# Reading a minibinder's interface with integrase, mutation by mutation

The starting design is a 90-residue minibinder that lies against integrase mainly through its second helix, with a smaller contribution from its first.

Target sequence, possibly a single domain of the integrase: MLPKLAQEIRRDHGRAVADLSPQALRDEVARSHDHAAYALKITYLPTLVAWIKADVAWARGLRSNPTADLWIRRSTTPSLTAADLLAPLGR

Starting binder: SVVDELREAQQKMAAFIHEQGAVSISATSAESIRLYRKLARMAIAVNFALAKGDKTEEELRKLLEETKKALEEFMEEIERVAEELRRRGQ

Predicted structure:
């Protein structure tokens, strides 16, 4: 999953990650995944993938956003809450 | 610059939520919940706008005004809830 996700991000958001080597991009994807899956408990795969892509493509924008982080951490339905936060962005 | 102001607004959000996060989230007030959701969605919109860099200055200023308003509304509601809790002897 993660190597394919890094390839998709490079393909679809190459300018956004142009400053990252292949290894650095894989590392960012892994860090984003670990936070989203294990800290935020986003378990619904389509939402998890969308969250990681958004986070990595926007310079860790979601992972380092404490307002969104706290909102998801307090939710009993983290995947639905994360999807709700992404919805205005066309996710 | 408007970009600097947007970053400052997000930092102010973060600081306030860190101070009031447990109170605002644990409160049963439907208004607190509604305003926090609104604020969280605004914070993400700011992240995307700044990262993509595809917004005009006019669009960024509108986003800044909306973000500041959302933060002000949330701060006011948290103050109201905090005062209510104090009145109840909490």
């Amino acid at each position: 999953m993660l190597p394919k996700l890094a390839q998709e991000i490079r393909r679809d958001h190459g300018r956004a990650v142009a400053d990252l080597s292949p290894q650095a991009l894989r590392d960012e994807v892994a860090r984003s995944h670990d936070h989203a899956a294990y800290a935020l408990k986003i378990t619904y795969l389509p939402t998890l993938v969308a969250w990681i892509k958004a986070d990595v493509a926007w310079a860790r924008g979601l992972r380092s956003n404490p307002t969104a982080d706290l909102w998801i951490r307090r939710s009993t339905t983290p995947s639905l809450t994360a999807a709700d936060l992404l919805a205005p962005l066309g996710r | 610059s408007v970009v600097d102001e947007l970053r400052e607004a997000q930092q102010k959000m973060a600081a306030f939520i860190h101070e009031q996060g447990a109170v605002s989230i644990s409160a049963t007030s439907a208004e607190s919940i509604r305003l926090y959701r609104k604020l969280a969605r605004m914070a993400i919109a700011v992240n995307f706008a700044l990262a993509k860099g595809d917004k005009t200055e006019e669009e960024l200023r509108k986003l800044l005004e909306e973000t500041k308003k959302a933060l002000e509304e949330f701060m006011e509601e948290i103050e109201r809830v905090a005062e209510e809790l104090r009145r109840r002897g909490q």

Along helix 2, binder I33, Y36, R37 and A40 gather around target W71, while binder R37 and R41 form salt bridges with target D84. Farther along, binder I44 and F48 cover a hydrophobic patch that includes target L62 and L89, and binder A51 and K52 rest on target W58. Helix 1 meets target P66, T67 and L70.

All structures and binding effects here are computed, not measured, and may be mistaken. Each step is compared with the parent, meaning the best design up to that point.

## Step 1: N47D and F48I

Binder N47 hydrogen-bonds to target N65 and the G61 backbone, while binder F48 contacts target A54, W58, L62 and L89. The double mutation is strongly disfavored by the calculation, and no reliable pose emerges. Losing an amide donor, adding a charge or removing the ring could each matter, but this step cannot separate them.

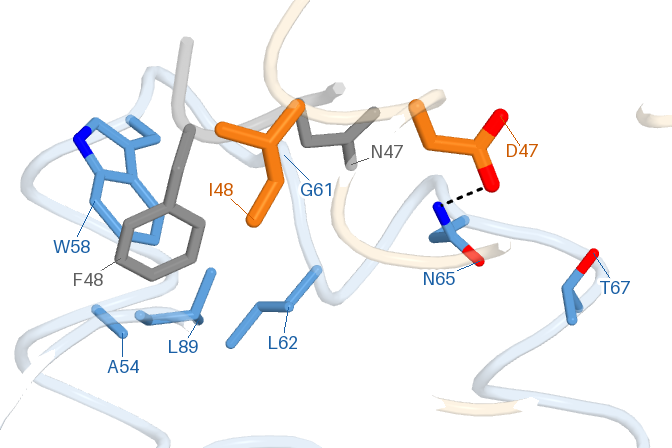
N47D and F48I near target W58, G61, L62 and N65, with old side chains gray, new ones orange and target residues blue. Here and below, any dashes link polar atoms that lie close in one sampled model; the text counts only contacts that most of the models share.

## Step 2: R41K

Binder R41 engages target D84 through a salt bridge and a backbone hydrogen bond, and leans on target P88. Lysine is predicted to be neutral, so the parent stays. It keeps the hydrogen bond and the proline contact without the salt bridge, suggesting that this ion pair is dispensable.

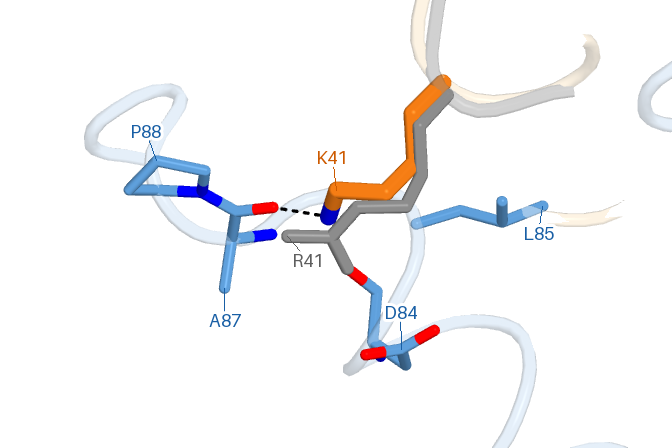
R41K beside target D84, L85, A87 and P88.

## Step 3: R37P

Binder R37 lies against target W71 and pairs with target D84. Proline comes out behind in the prediction, with no dependable placement of the binder. It cannot form that salt bridge and, lacking a backbone NH, probably disturbs helix 2 as well.

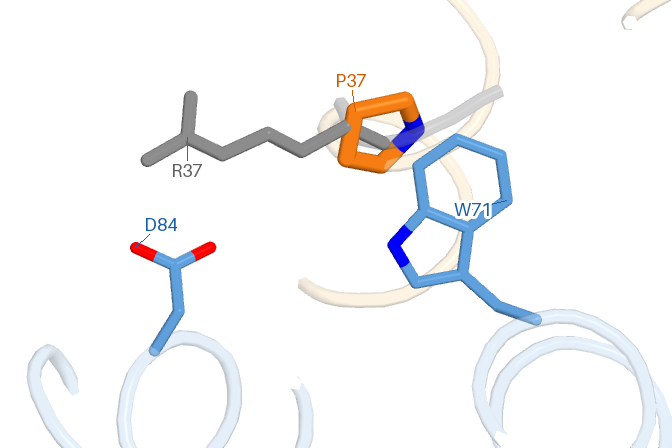
R37P with target W71 and D84.

## Step 4: L39Y

Binder L39, on helix 2, only grazes target T67. The tyrosine variant is predicted to bind much more weakly. Its pose is uncertain, and so slight an original contact does not explain the drop. The larger ring may disrupt the binder's own packing.

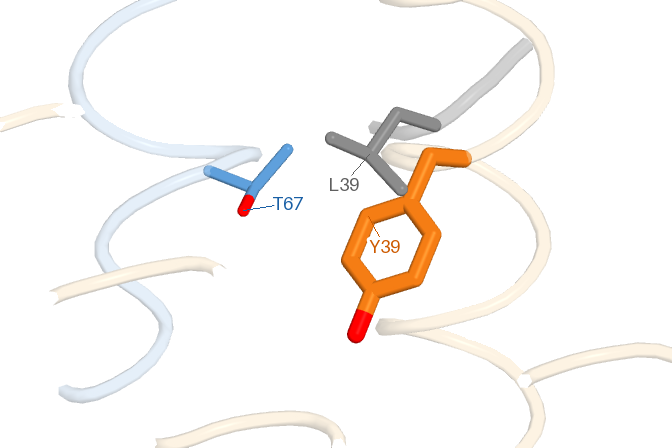
L39Y next to target T67.

## Step 5: Y36F

Binder Y36 touches target T67 and W71 and hydrogen-bonds to the T67 backbone. Removing its hydroxyl is favored by the calculation, and Y36F is carried forward. The ring now sits against target L70, W71 and R74. Plausibly, a ring with no hydroxyl to satisfy settles more comfortably onto this largely nonpolar surface.

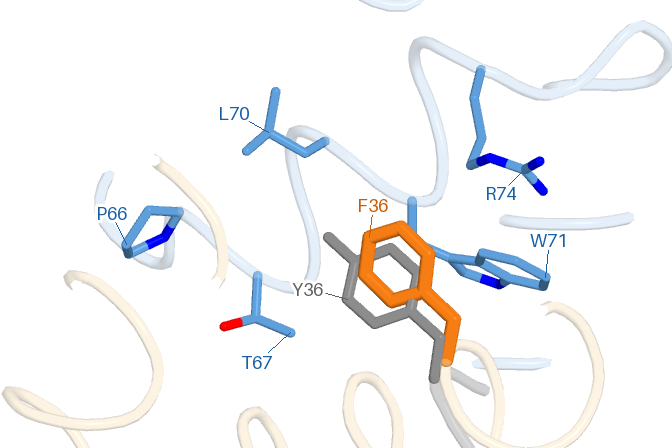
Y36F among target T67, L70, W71 and R74.

## Step 6: A14L

On helix 1, binder A14 rests against target P66. Leucine is predicted to be deleterious and is dropped. It reaches only the same proline, so the added bulk may crowd a spot that a methyl group already fills.

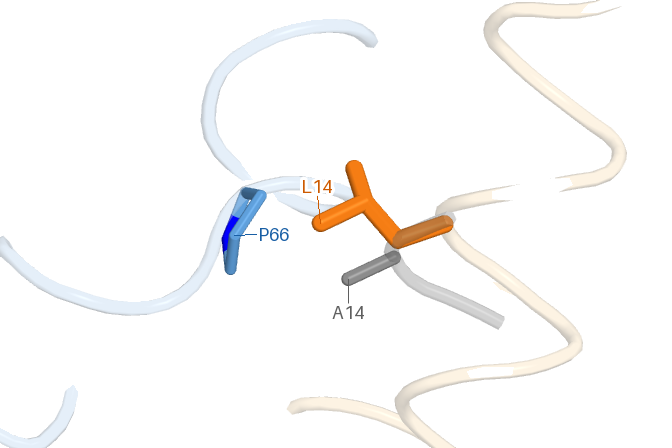
A14L facing target P66.

## Step 7: F36M

The parent's F36 spans target L70, W71 and R74. The calculation disfavors methionine, so phenylalanine stays. Of those partners only W71 remains, which suggests that a flexible chain covers this surface less well than a flat ring.

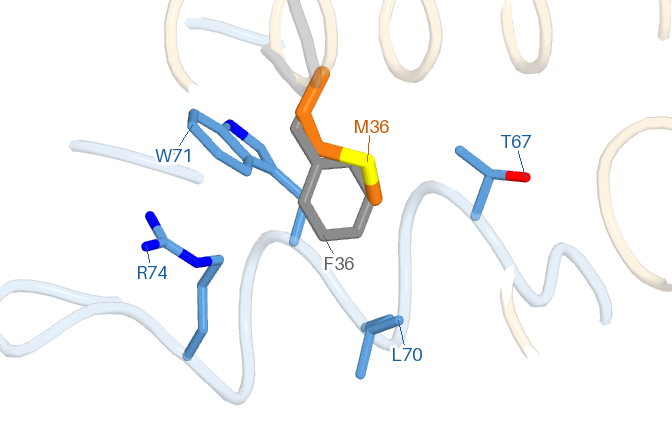
F36M with target T67, L70, W71 and R74.

## Step 8: A43E and A51L

Binder A43 sits against target T67, its backbone hydrogen-bonded to target N65, and binder A51 touches target W58. Together the mutations come out far behind in the prediction, without a trustworthy pose. Both enlarge small interface residues on helix 2, so crowding is plausible at either site.

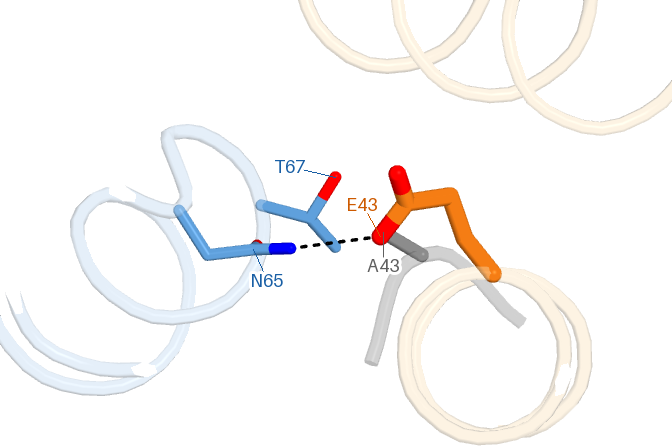
A43E near target N65 and T67.

## Step 9: A43L

Here binder A43, the neighbor of target N65 and T67, changes alone. Leucine is predicted to be strongly deleterious, and the complex cannot be modelled reliably. Since this replacement is uncharged, size is the likely problem: helix 2 seems to pass too close to the target for a large side chain. That would also fit step 8, leaving the effect of A51L unknown.

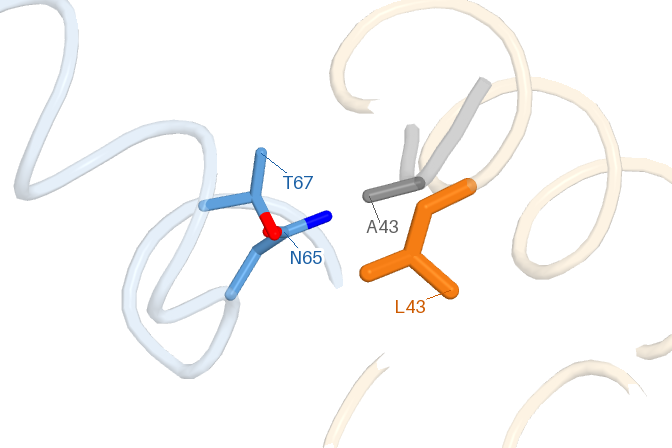
A43L near target N65 and T67.

## Step 10: M13D

Binder M13, on helix 1, contacts target T67. Aspartate leaves the prediction essentially unchanged and is not kept. The shorter side chain hardly reaches the threonine, so methionine's packing probably contributes little.

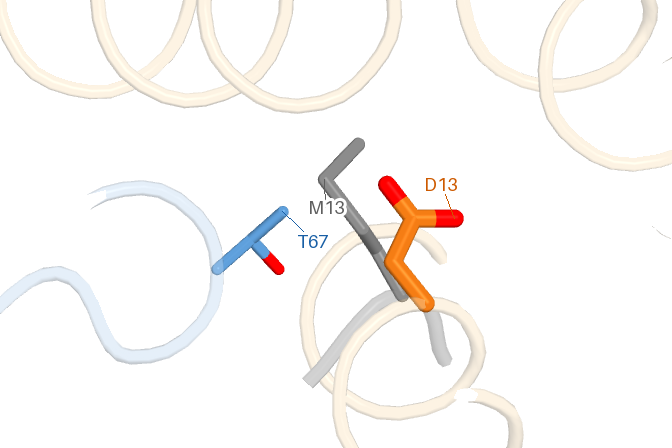
M13D beside target T67.

## Step 11: Q10K

Binder Q10, also on helix 1, just brushes target N65. The calculation is indifferent to lysine, and the parent is retained. The new side chain makes no persistent target contact, as expected of a peripheral position.

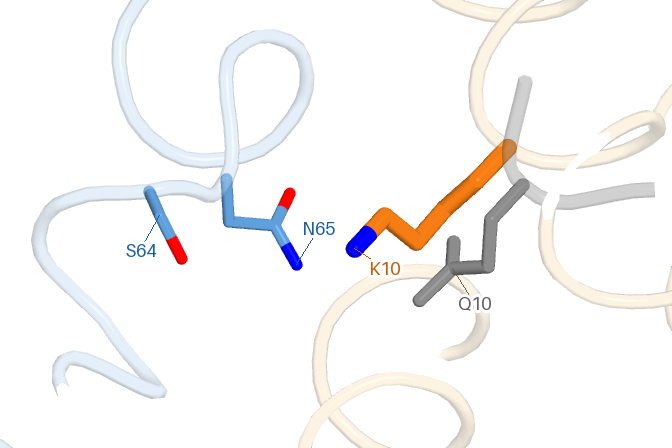
Q10K with target S64 and N65.

## Step 12: Q10T and I44S

Binder Q10 skims target N65, whereas binder I44 nestles among target L62, A68, L85 and L89. This variant is predicted to bind far more weakly and has no reliable pose. Placing a small polar serine in a hydrophobic patch is the likelier cause, although neither mutation is tested alone.

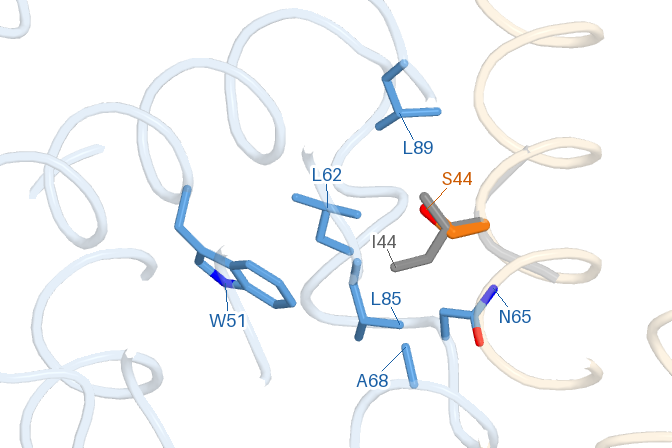
I44S, laid onto the parent's pose, among target L62, A68, L85 and L89.

## Step 13: I33K

Binder I33 lies against target W71. Lysine comes out level in the prediction and is not adopted. It makes only glancing contact with the tryptophan. Elsewhere, binder F36 picks up target T67, and binder N47 stops packing against target G61. These shifts may offset one another, or each may matter little.

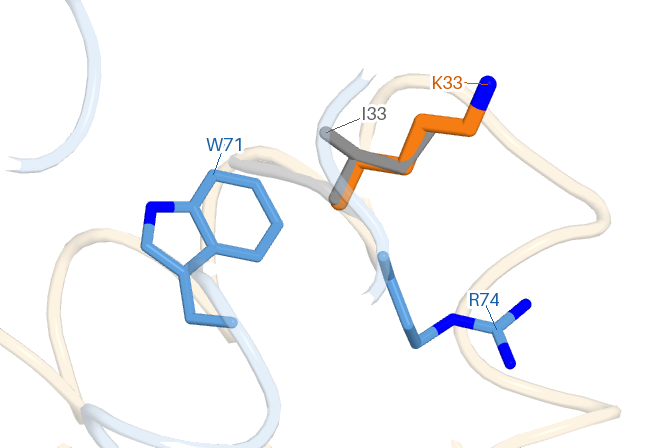
I33K near target W71 and R74.

## Step 14: M13E and I44V

Binder M13 touches target T67, and binder I44 contacts target L62, A68, L85 and L89. The pair is predicted to be beneficial, and both mutations join Y36F in the parent.

Binder E13 stays against target T67 and adds a hydrogen bond to it, perhaps because glutamate reaches farther than the aspartate of step 10. Binder V44 gives up target A68 but keeps the leucines, and binder F36 gains target T67. The benefit could come from the hydrogen bond, an easier fit for valine, or both.

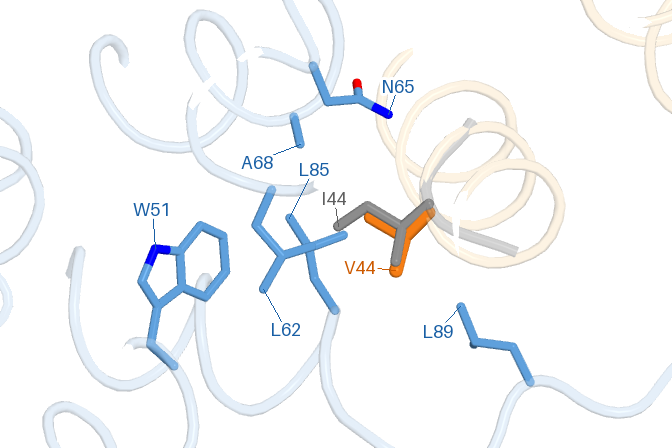
I44V among target L62, A68, L85 and L89.

## Step 15: S24I

Binder S24, near the end of helix 1, has no lasting contact with the target. With isoleucine the design is predicted to bind more tightly, and it becomes the parent. Binder I24 now meets target L70, as does binder I25. Binder I17 also gains target P66, and the backbone of binder A27 hydrogen-bonds to target R74. The added hydrophobic contact appears to help seat this whole stretch.

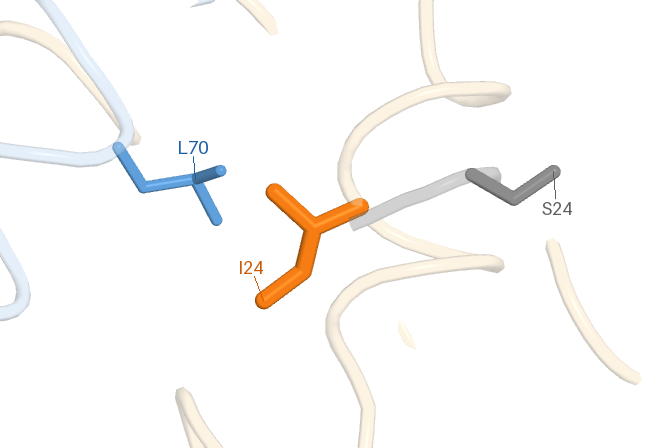
S24I beside target L70.

## Step 16: I17Y

Binder I17, on helix 1, lies across target P66, T67 and L70. Tyrosine is disfavored by the calculation, so isoleucine remains. The ring keeps those partners and adds a hydrogen bond to target T67, but binder I24 loses target L70. The larger residue may prop the end of the helix away, costing more than the new bond returns.

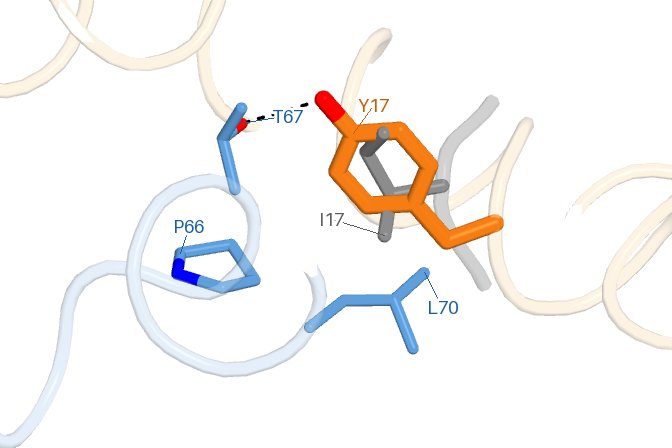
I17Y with target P66, T67 and L70.

## Step 17: F48I

Binder F48, which covers target A54, W58, L62 and L89, now changes by itself. The mutation is predicted to be neutral, and the parent stands. Isoleucine retains only target W58, but binder M42 gains target L89. Binder R41 trades its salt bridge to target D84 for contact with target L85 and a hydrogen bond to the target A87 backbone.

These adjustments may compensate for the missing ring. The result also casts suspicion on N47D in step 1, though the parent there is different.

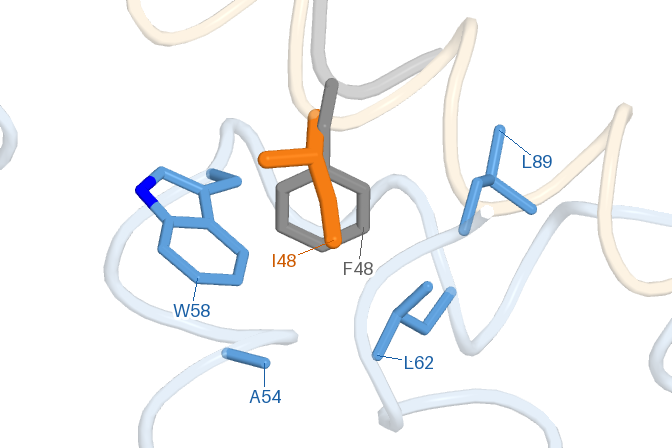
F48I with target A54, W58, L62 and L89.

## The resulting design: M13E, S24I, Y36F and I44V

The best design overall is the one from step 15. It comes out far ahead of the start in the prediction, and its interface is modelled with confidence.

Final binder: SVVDELREAQQKEAAFIHEQGAVIISATSAESIRLFRKLARMAVAVNFALAKGDKTEEELRKLLEETKKALEEFMEEIERVAEELRRRGQ

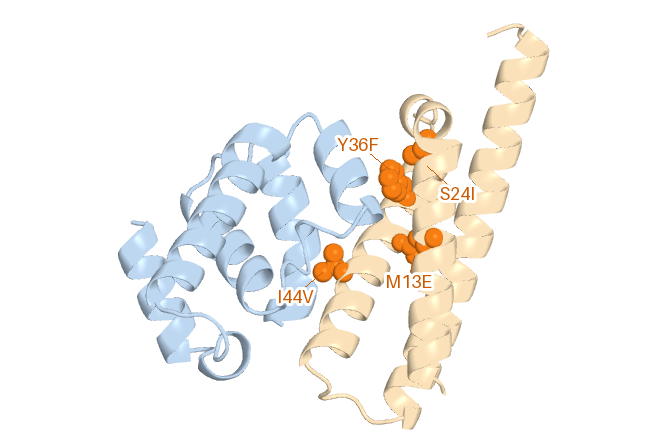
The whole final complex, with the target pale blue, the binder pale orange and side chains that differ from the start as orange spheres.

## What this target wants from a binder

The predictions favor a mostly hydrophobic face along helix 2. At binder position 36, phenylalanine suits the surface around target L70 and W71 better than tyrosine or methionine. At binder 44, valine or isoleucine fits against target L62, L85 and L89, while binder 48 accepts phenylalanine or isoleucine beside target W58. Binder 43 is best left small where it approaches target N65 and T67.

On helix 1, the calculation prefers isoleucine at binder 17 and 24, both reaching target L70. Polar contacts complete the interface: binder R37 and R41 meet target D84, with lysine tolerated at 41, and binder E13, favored together with V44, hydrogen-bonds to target T67. Binder positions 10 and 33 look more permissive.

The predictions argue against extra bulk at binder 14, 17, 39 and 43, and against proline at 37. Serine at binder 44 and aspartate at 47 are also best avoided, though each is seen only alongside another mutation.